The target was a cyclophilin TM1367-like domain-containing protein from Caldivirga.

Target sequence: MNVQSKAVVLKFQNGEVVVRLDMARSPITATRLLNALPVSTPFTRIGSLITIPLDLGSLPETFEVKARRGELCYRPNTKQLILATEDTQIGTRINPLGIVVSNIDLLDSIKPGIVTIIPVNIEGKAS

Starting antibody Fv, each chain numbered sequentially: VH: EVTLKESGPALVKPTQTLTLTCTFSGFSLSTEIVLVGWIRQPPGKALEWLANILTNIDEYYNPSLKNRLTISKDTSKNQVVLTMTNMDPVDTATYYCARSGSGSYDVWGQGTMVTVSS VL: DIQMTQSPSSLSASVGDRVTITCLASEDIRYSLAWYQQKPGKAPKLLIYAADNLESGVPSRFSGSGSGTDYTLTISSLQPEDFATYYCQQQDFGGSTFGGGTKVEIK

Folding the sequences together gives this model.
């Protein structure tokens, strides 16, 4: 039986990725993200992180300080979304939001530019 | 400090509906969004997840049991409620409620034993 | 539907031994794994969250590791209070699955 899962599409100049949201990890931040969308904004890449300025106003919701490859997080102290292109120690508390479920290899070739973020629903069943 | 306490009947007859409540102290369900789960453990057996509620957002159920389970909240009583229909002797277990933080159950109730027999 | 296979189901060990317990997921769970300790008649106690993060108040002899589908709990020097049953647990997207448990007994 198929279920609908909340997700976002991140559209870059050279393609797009779909991020499935885990609303249970950082629910306040995830709700605020969805309420702020759609958005188009300049972004950059700093080392292993795609960094997207977006002030969601949320406080730290977890004690997590590490981001995994393909994980989308909110970083409260810099007011950014971050998308990790490899396993990365952040060193400050982050609010995990979801994981890339399509086109993850695109992360290796993304260059600074404009990202457009759009809410979507996807089928969330395993397999 | 957040604490949870399960309450409900110790004895249920087969086919009856079980209703369990999880009461929070030190935390307000009316002002905070939280993931709360129910987990059971038959005597001498492994832990089995039943359901989670993300308050005001969503409910999640063990697929093998979802036709029998309803999880809800009563914010006026600061409670999470589990209903399980059509009880059977194999459902005899200790039932726990727990709060999930960072993807893990970090606060547990002490559990309540439910026996299903005639 | 994610399956968690935990091994061994039981083991016997002496105080001071290094103990390793493994948990195998049916698919990549991206570090979304916790470890719990349970003593008879008590609720489970969280030890490790997000695969390798030690919960506050848990002794440093406990550690978690792994990635993808394979995860490990290690007790570096077993103490008398560590004889218990251990469970792994995956939680993602609001749902959860527990492993079958590992009973650690005194040799």
């Amino acid at each position: 039986m198929n279920v609908q899962s909340k997700a976002v599409v991140l559209k870059f100049q050279n393609g797009e990725v779909v991020v499935r949201l885990d609303m249970a990890r950082s629910p306040i931040t995830a709700t605020r993200l969805l309420n702020a969308l759609p958005v188009s904004t300049p972004f950059t890449r700093i080392g292993s992180l795609i960094t997207i300025p977006l002030d969601l106003g949320s406080l730290p919701e977890t004690f997590e300080v590490k981001a995994r490859r393909g994980e989308l997080c909110y970083r409260p102290n810099t007011k950014q979304l971050i998308l990790a292109t490899e396993d990365t120690q952040i060193g400050t508390r982050i609010n995990p939001l979801g994981i890339v479920v399509s086109n993850i290899d695109l992360l290796d070739s993304i260059k600074p530019g404009i990202v457009t973020i759009i809410p979507v629903n996807i089928e969330g069943k395993a397999s | 400090e957040v604490t949870l306490k399960e309450s409900g009947p110790a004895l249920v007859k087969p086919t009856q509906t079980l209703t369990l409540t999880c009461t929070f102290s030190g935390f307000s369900l009316s002002t905070e969004i939280v993931l709360v789960g129910w987990i059971r453990q038959p005597p001498g057996k492994a832990l089995e997840w039943l359901a989670n509620i993300l308050t005001n957002i969503d409910e999640y159920y063990n697929p093998s049991l979802k036709n029998r389970l309803t999880i809800s909240k009563d914010t006026s009583k600061n409670q999470v409620v589990l209903t399980m229909t059509n009880m059977d002797p194999v459902d005899t277990a200790t039932y726990y409620c727990a709060r999930s933080g960072s993807g893990s159950y970090d606060v547990w109730g002490q559990g309540t034993m439910v026996t299903v027999s005639s | 539907d994610i399956q968690m296979t935990q091994s061994p189901s039981s083991l016997s060990a002496s105080v001071g031994d290094r103990v390793t317990i493994t948990c195998l997921a049916s698919e990549d769970i991206r570090y979304s794994l916790a470890w719990y300790q349970q003593k008879p008649g008590k609720a489970p106690k969280l030890l490790i969250y997000a695969a390798d993060n030690l919960e506050s108040g848990v002794p440093s002899r406990f550690s978690g590791s792994g990635s993808g589908t394979d995860y490990t709990l290690t007790i570096s020097s077993l103490q008398p209070e560590d004889f218990a049953t251990y469970y792994c647990q995956q939680q993602d997207f609001g749902g959860s699955t527990f492993g079958g448990g590992t009973k650690v007994e005194i040799k």

All structures and binding outcomes here were predicted by computer, and none was measured.

The first mutant, heavy Y60W in CDR-H2, had far lower predicted affinity than the starting design. The tyrosine had only grazed target M23, yet with tryptophan the antibody could not be placed reliably. The larger ring may have fitted poorly, but so faint a contact explained little.

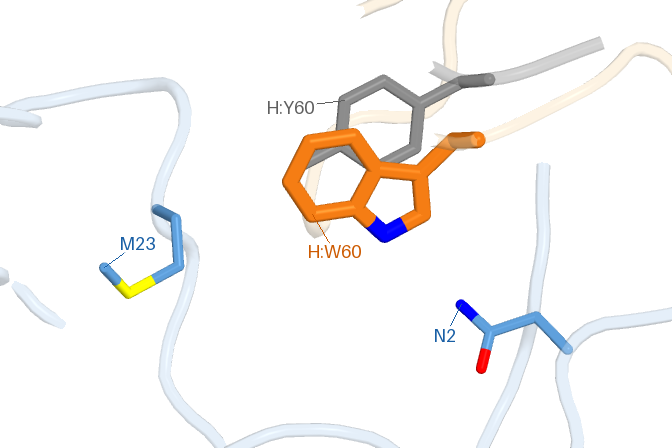
Heavy Y60W near target N2 and M23, with the old side chain in gray, the new one in orange and target residues in blue. Throughout, dashed lines are the polar contacts of just the one model drawn; the text goes by what most predictions agree on, which may be fewer bonds.

Light F93Q, in CDR-L3, was expected to reduce affinity sharply. The phenylalanine had rested against target R20, L21, D22 and I99, while its backbone hydrogen-bonded to D22. Glutamine gave no dependable binding pose, probably because a flexible polar side chain could not replace the broad nonpolar ring.

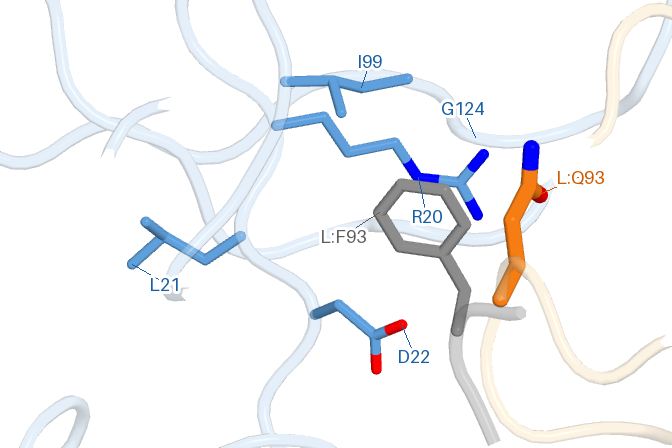
Light F93Q laid onto the earlier design's pose, with target R20, L21, D22 and I99.

Light D52N, in CDR-L2, was strongly disfavored by the calculation. The aspartate had formed salt bridges with target K66 and R68, and the mutant yielded no convincing complex. Asparagine is nearly the same size but neutral, which suggested that the negative charge mattered beside these basic residues.

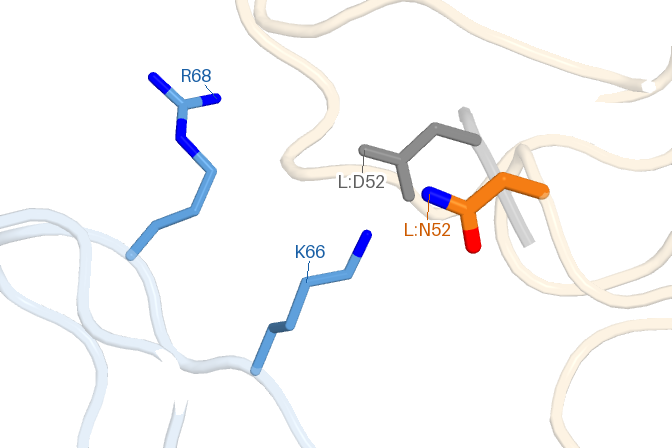
Light D52N beside target K66 and R68.

Light Y31F, in CDR-L1, was expected to enhance affinity and became the running best. The ring still lay against target R68, but removing its hydroxyl cost a hydrogen bond to target D87. Light R30 also lost one to the backbone of target R69. These losses did not explain the gain, although phenylalanine may have been easier to bury.

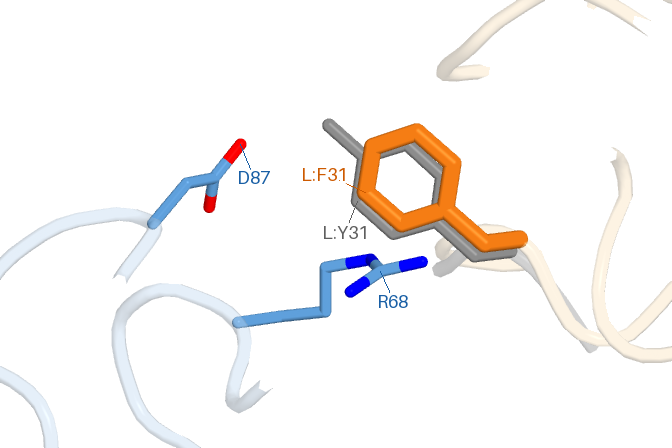
Light Y31F with target R68 and D87.

On that background, light G94R in CDR-L3 gave much lower predicted affinity. The glycine had just brushed target D22 and A24, and arginine left the pose uncertain despite the acidic partner nearby. There may have been too little room, or the loop may have needed glycine's flexibility.

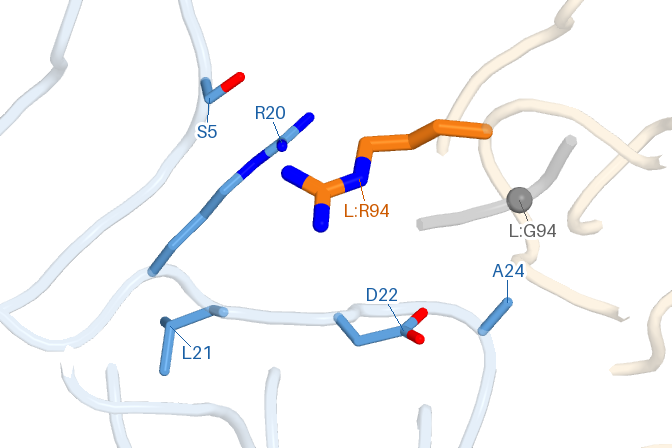
Light G94R laid onto the earlier design's pose, with target R20, L21, D22 and A24.

Heavy L54I, in CDR-H2, was expected to hurt badly. The leucine had covered target M23, A24 and P27, where a loop meets a helix, and isoleucine produced no trustworthy pose. The two are equally large and similarly hydrophobic, so branching closer to the backbone was the likely problem.

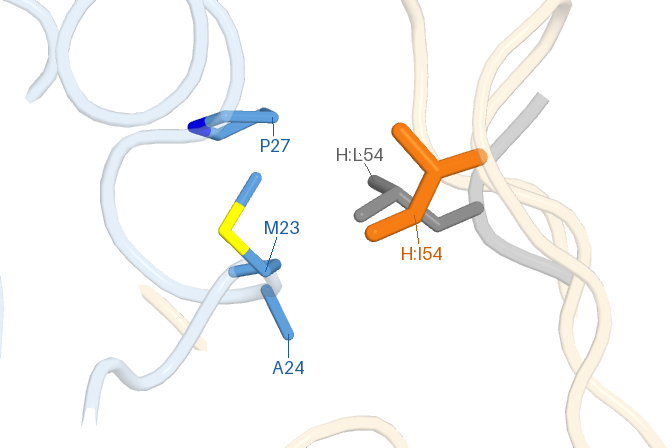
Heavy L54I with target M23, A24 and P27.

Light F93E was also strongly disfavored by the calculation, which could not settle on a binding mode. Glutamate removed the ring that had met target L21 and I99 and introduced a negative charge where target D22 had been a neighbor. Either change could have contributed.

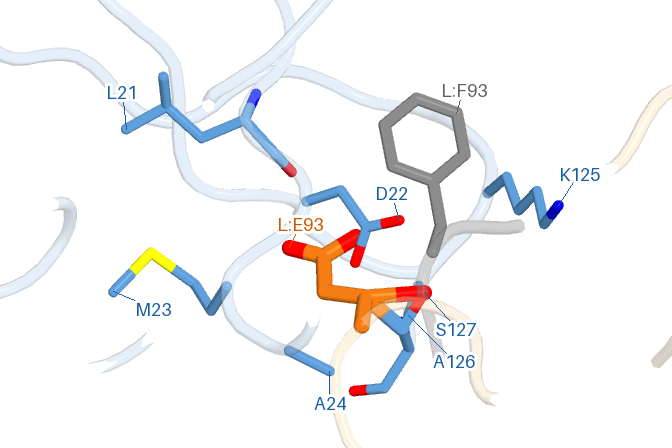
Light F93E with target L21 through A24 and K125 through S127.

Predicted affinity was higher with light G95L in CDR-L3, which joined light Y31F in the running best. The glycine had made no consistent contact, whereas leucine reached S127 at the end of the target sequence. Heavy I57 also came to rest on target M23, so the benefit plausibly came from added packing on both chains.

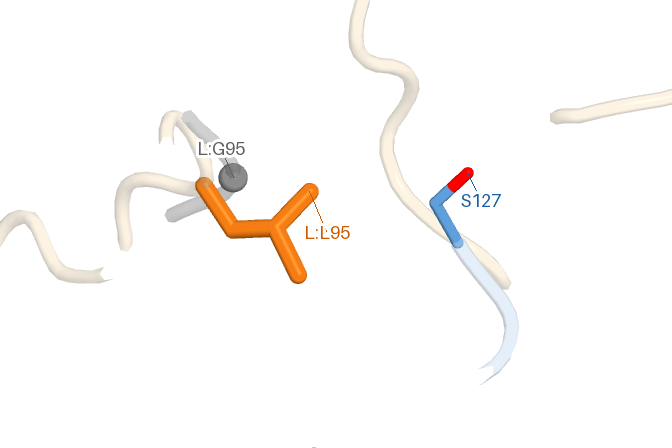
Light G95L beside target S127.

The framework mutation light Y49L was expected to help, and it was carried forward with light Y31F and G95L. Both tyrosine and leucine lay against target F63, but the smaller, fully nonpolar leucine may have fitted that ring better. Elsewhere, light R30 gained a backbone hydrogen bond to target R25, hinting at a wider adjustment of the interface.

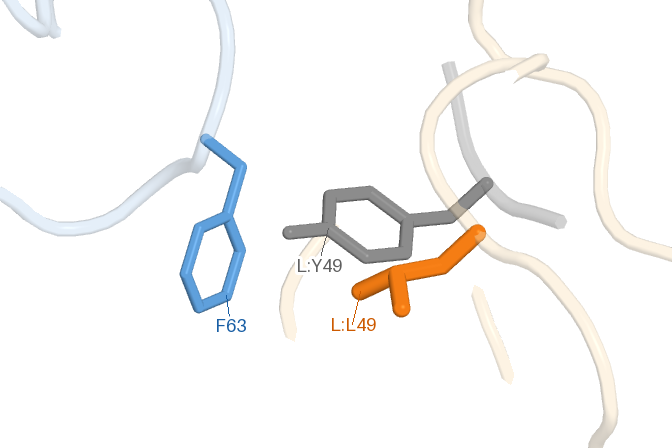
Light Y49L beside target F63.

Light A50Y, in CDR-L2, had far lower predicted affinity than this running best. Alanine had only skimmed target F63 and E64, while tyrosine pressed against T62 and F63. The added contact did not account for the loss, though accommodating a large ring may have strained the surrounding fit.

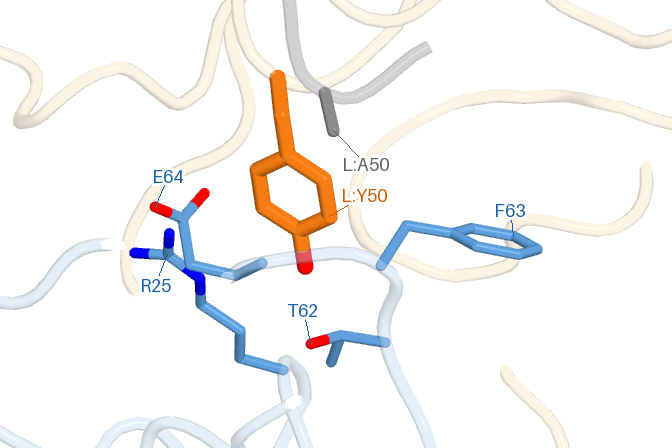
Light A50Y with target R25, T62, F63 and E64.

Light R30Y, in CDR-L1, was expected to reduce affinity greatly. The arginine had lain along target R68, E71 and I99, forming a salt bridge with E71 and a backbone hydrogen bond to R25, despite sitting near R25's positive charge. Of these partners, tyrosine kept only R68, and light D28 lost its salt bridge to that same residue. A new hydrogen bond from light S32 to target R25 apparently could not compensate.

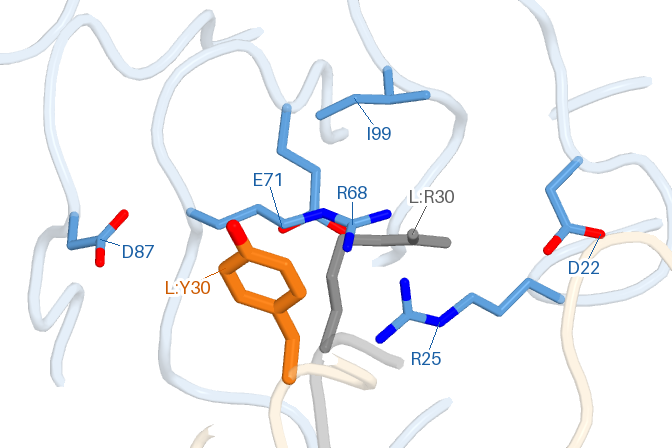
Light R30Y with target R25, R68, E71 and I99.

Heavy I57K, in CDR-H2, was expected to hurt. Isoleucine had leaned on target M23, whereas lysine found no lasting partner. Methionine offers a greasy surface, which probably suited the hydrophobic side chain better than the charged one.

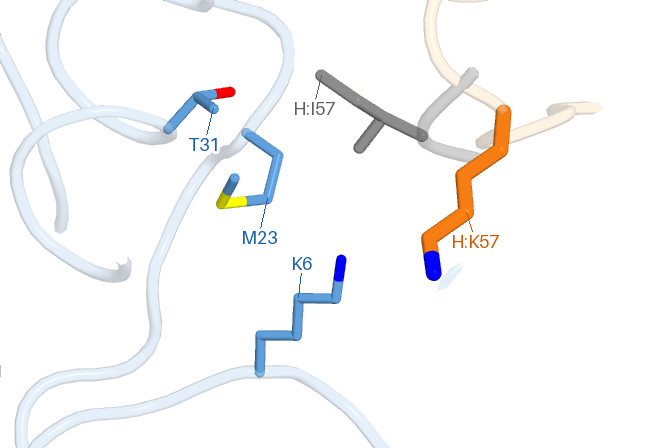
Heavy I57K with target K6, M23 and T31.

Light I29Y, in CDR-L1, left predicted affinity about the same and was not kept. A glancing contact with target R25 gave way to an equally faint one with R68, and light F31 lost the packing it had by then acquired against target K66. Neither side chain at light position 29 seemed to contribute much directly.

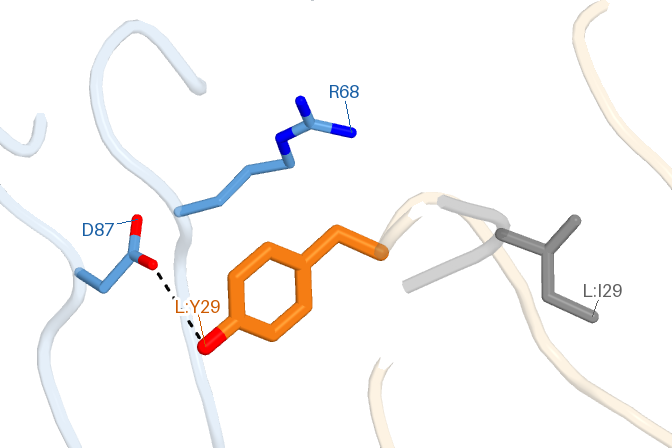
Light I29Y with target R68 and D87, the old binder laid onto the new pose.

Light F93I gave far lower predicted affinity, and no reliable complex emerged. Isoleucine preserved the hydrophobic character that glutamine and glutamate had lacked, yet fared poorly too. Together, the three suggested that the patch around target R20, L21, D22 and I99 needed the size and flat shape of the ring.

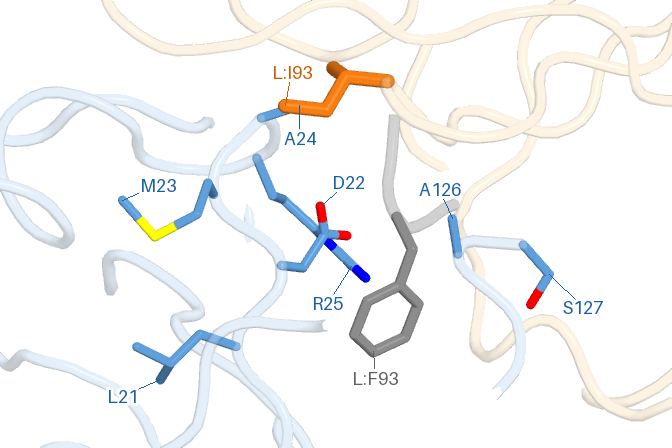
Light F93I laid onto the earlier design's pose, with target L21 through R25, A126 and S127.

Light A50H was disfavored by the calculation. Histidine sat against target F63 and E64, which alanine had hardly reached, and hydrogen-bonded to E64, but light R30 lost its contact with target I99. As with tyrosine here, extra bulk may have bought local contacts at the expense of the overall fit.

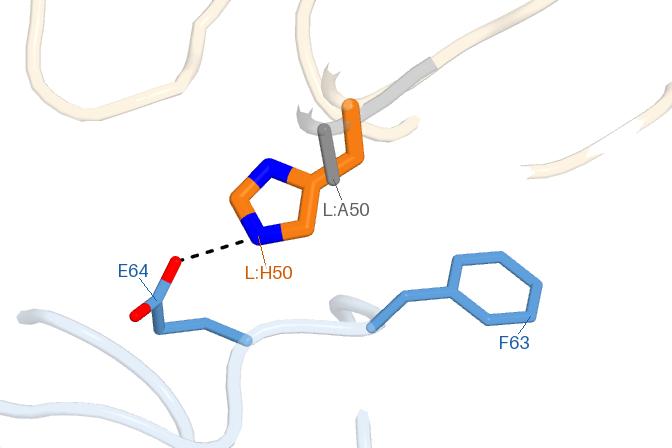
Light A50H with target F63 and E64.

Heavy L54I was tried again, now with light G95L and Y49L present, and was expected to reduce affinity, though less severely than before. This time isoleucine touched the same target residues as leucine, M23, A24 and P27, while light R30 lost its backbone hydrogen bond to target R25. The different branching may have shifted how the antibody sat.

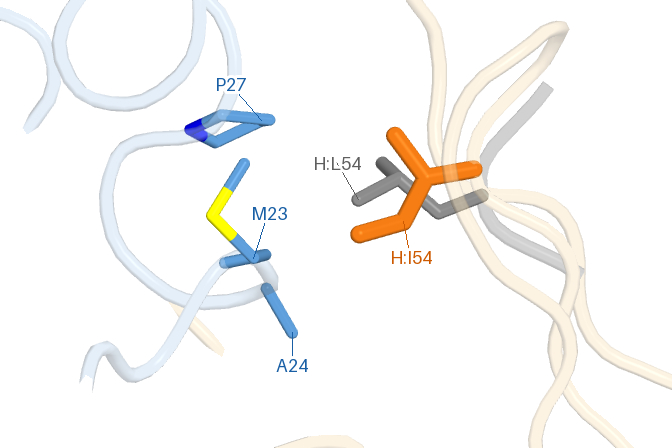
Heavy L54I alongside target M23, A24 and P27.

With light R30F, predicted affinity was essentially unchanged, and the running best stood. Phenylalanine gave up arginine's bonds to target E71 and R25, avoided the like-charge pairing with R25, and spread across target K66, A67, R68 and D87. Those changes may have balanced out. Tyrosine had not achieved this broader packing, perhaps because of its hydroxyl.

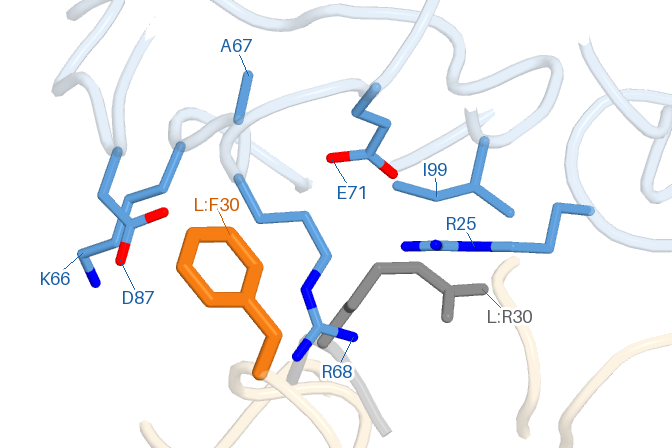
Light R30F with target R25, K66, A67, R68, E71, D87 and I99.

The best design overall combined light Y31F, Y49L and G95L. Its predicted affinity was far higher than that of the starting design, and its interface was modelled with confidence.

Final sequence: VH: EVTLKESGPALVKPTQTLTLTCTFSGFSLSTEIVLVGWIRQPPGKALEWLANILTNIDEYYNPSLKNRLTISKDTSKNQVVLTMTNMDPVDTATYYCARSGSGSYDVWGQGTMVTVSS VL: DIQMTQSPSSLSASVGDRVTITCLASEDIRFSLAWYQQKPGKAPKLLILAADNLESGVPSRFSGSGSGTDYTLTISSLQPEDFATYYCQQQDFGLSTFGGGTKVEIK

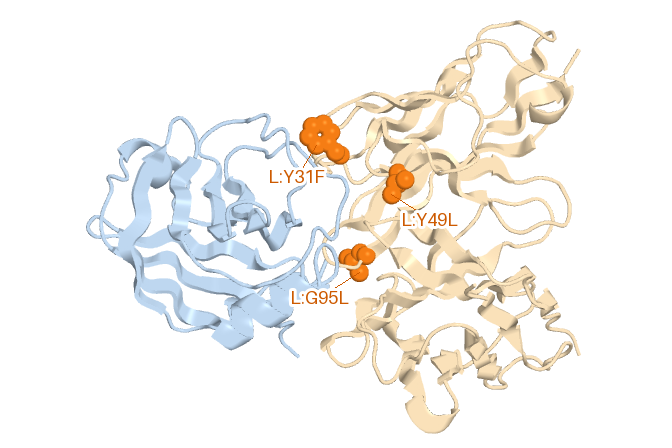
The whole final complex, with the target in pale blue, the binder in pale orange and side chains that differ from the start as orange spheres.

Against this target, the predictions favored closely fitted hydrophobic side chains: phenylalanine at light 93 against target R20, L21, D22 and I99, leucine at heavy 54 over target M23, A24 and P27, and isoleucine at heavy 57 on target M23. They also preferred leucine at light 49 against target F63, leucine at light 95 reaching target S127, and phenylalanine over tyrosine at light 31. Aspartate was favored over asparagine at light 52, although its starting salt bridges were not among the final contacts. Light 30 accepted either arginine paired with target E71 or a broadly packed phenylalanine.

The changes to avoid, by these predictions, were bulky residues at light 50, arginine at light 94, tyrosine at light 30, tryptophan at heavy 60, lysine at heavy 57, isoleucine at heavy 54 and loss of the ring at light 93. Side-chain shape appeared to matter more to predicted affinity than simply adding contacts.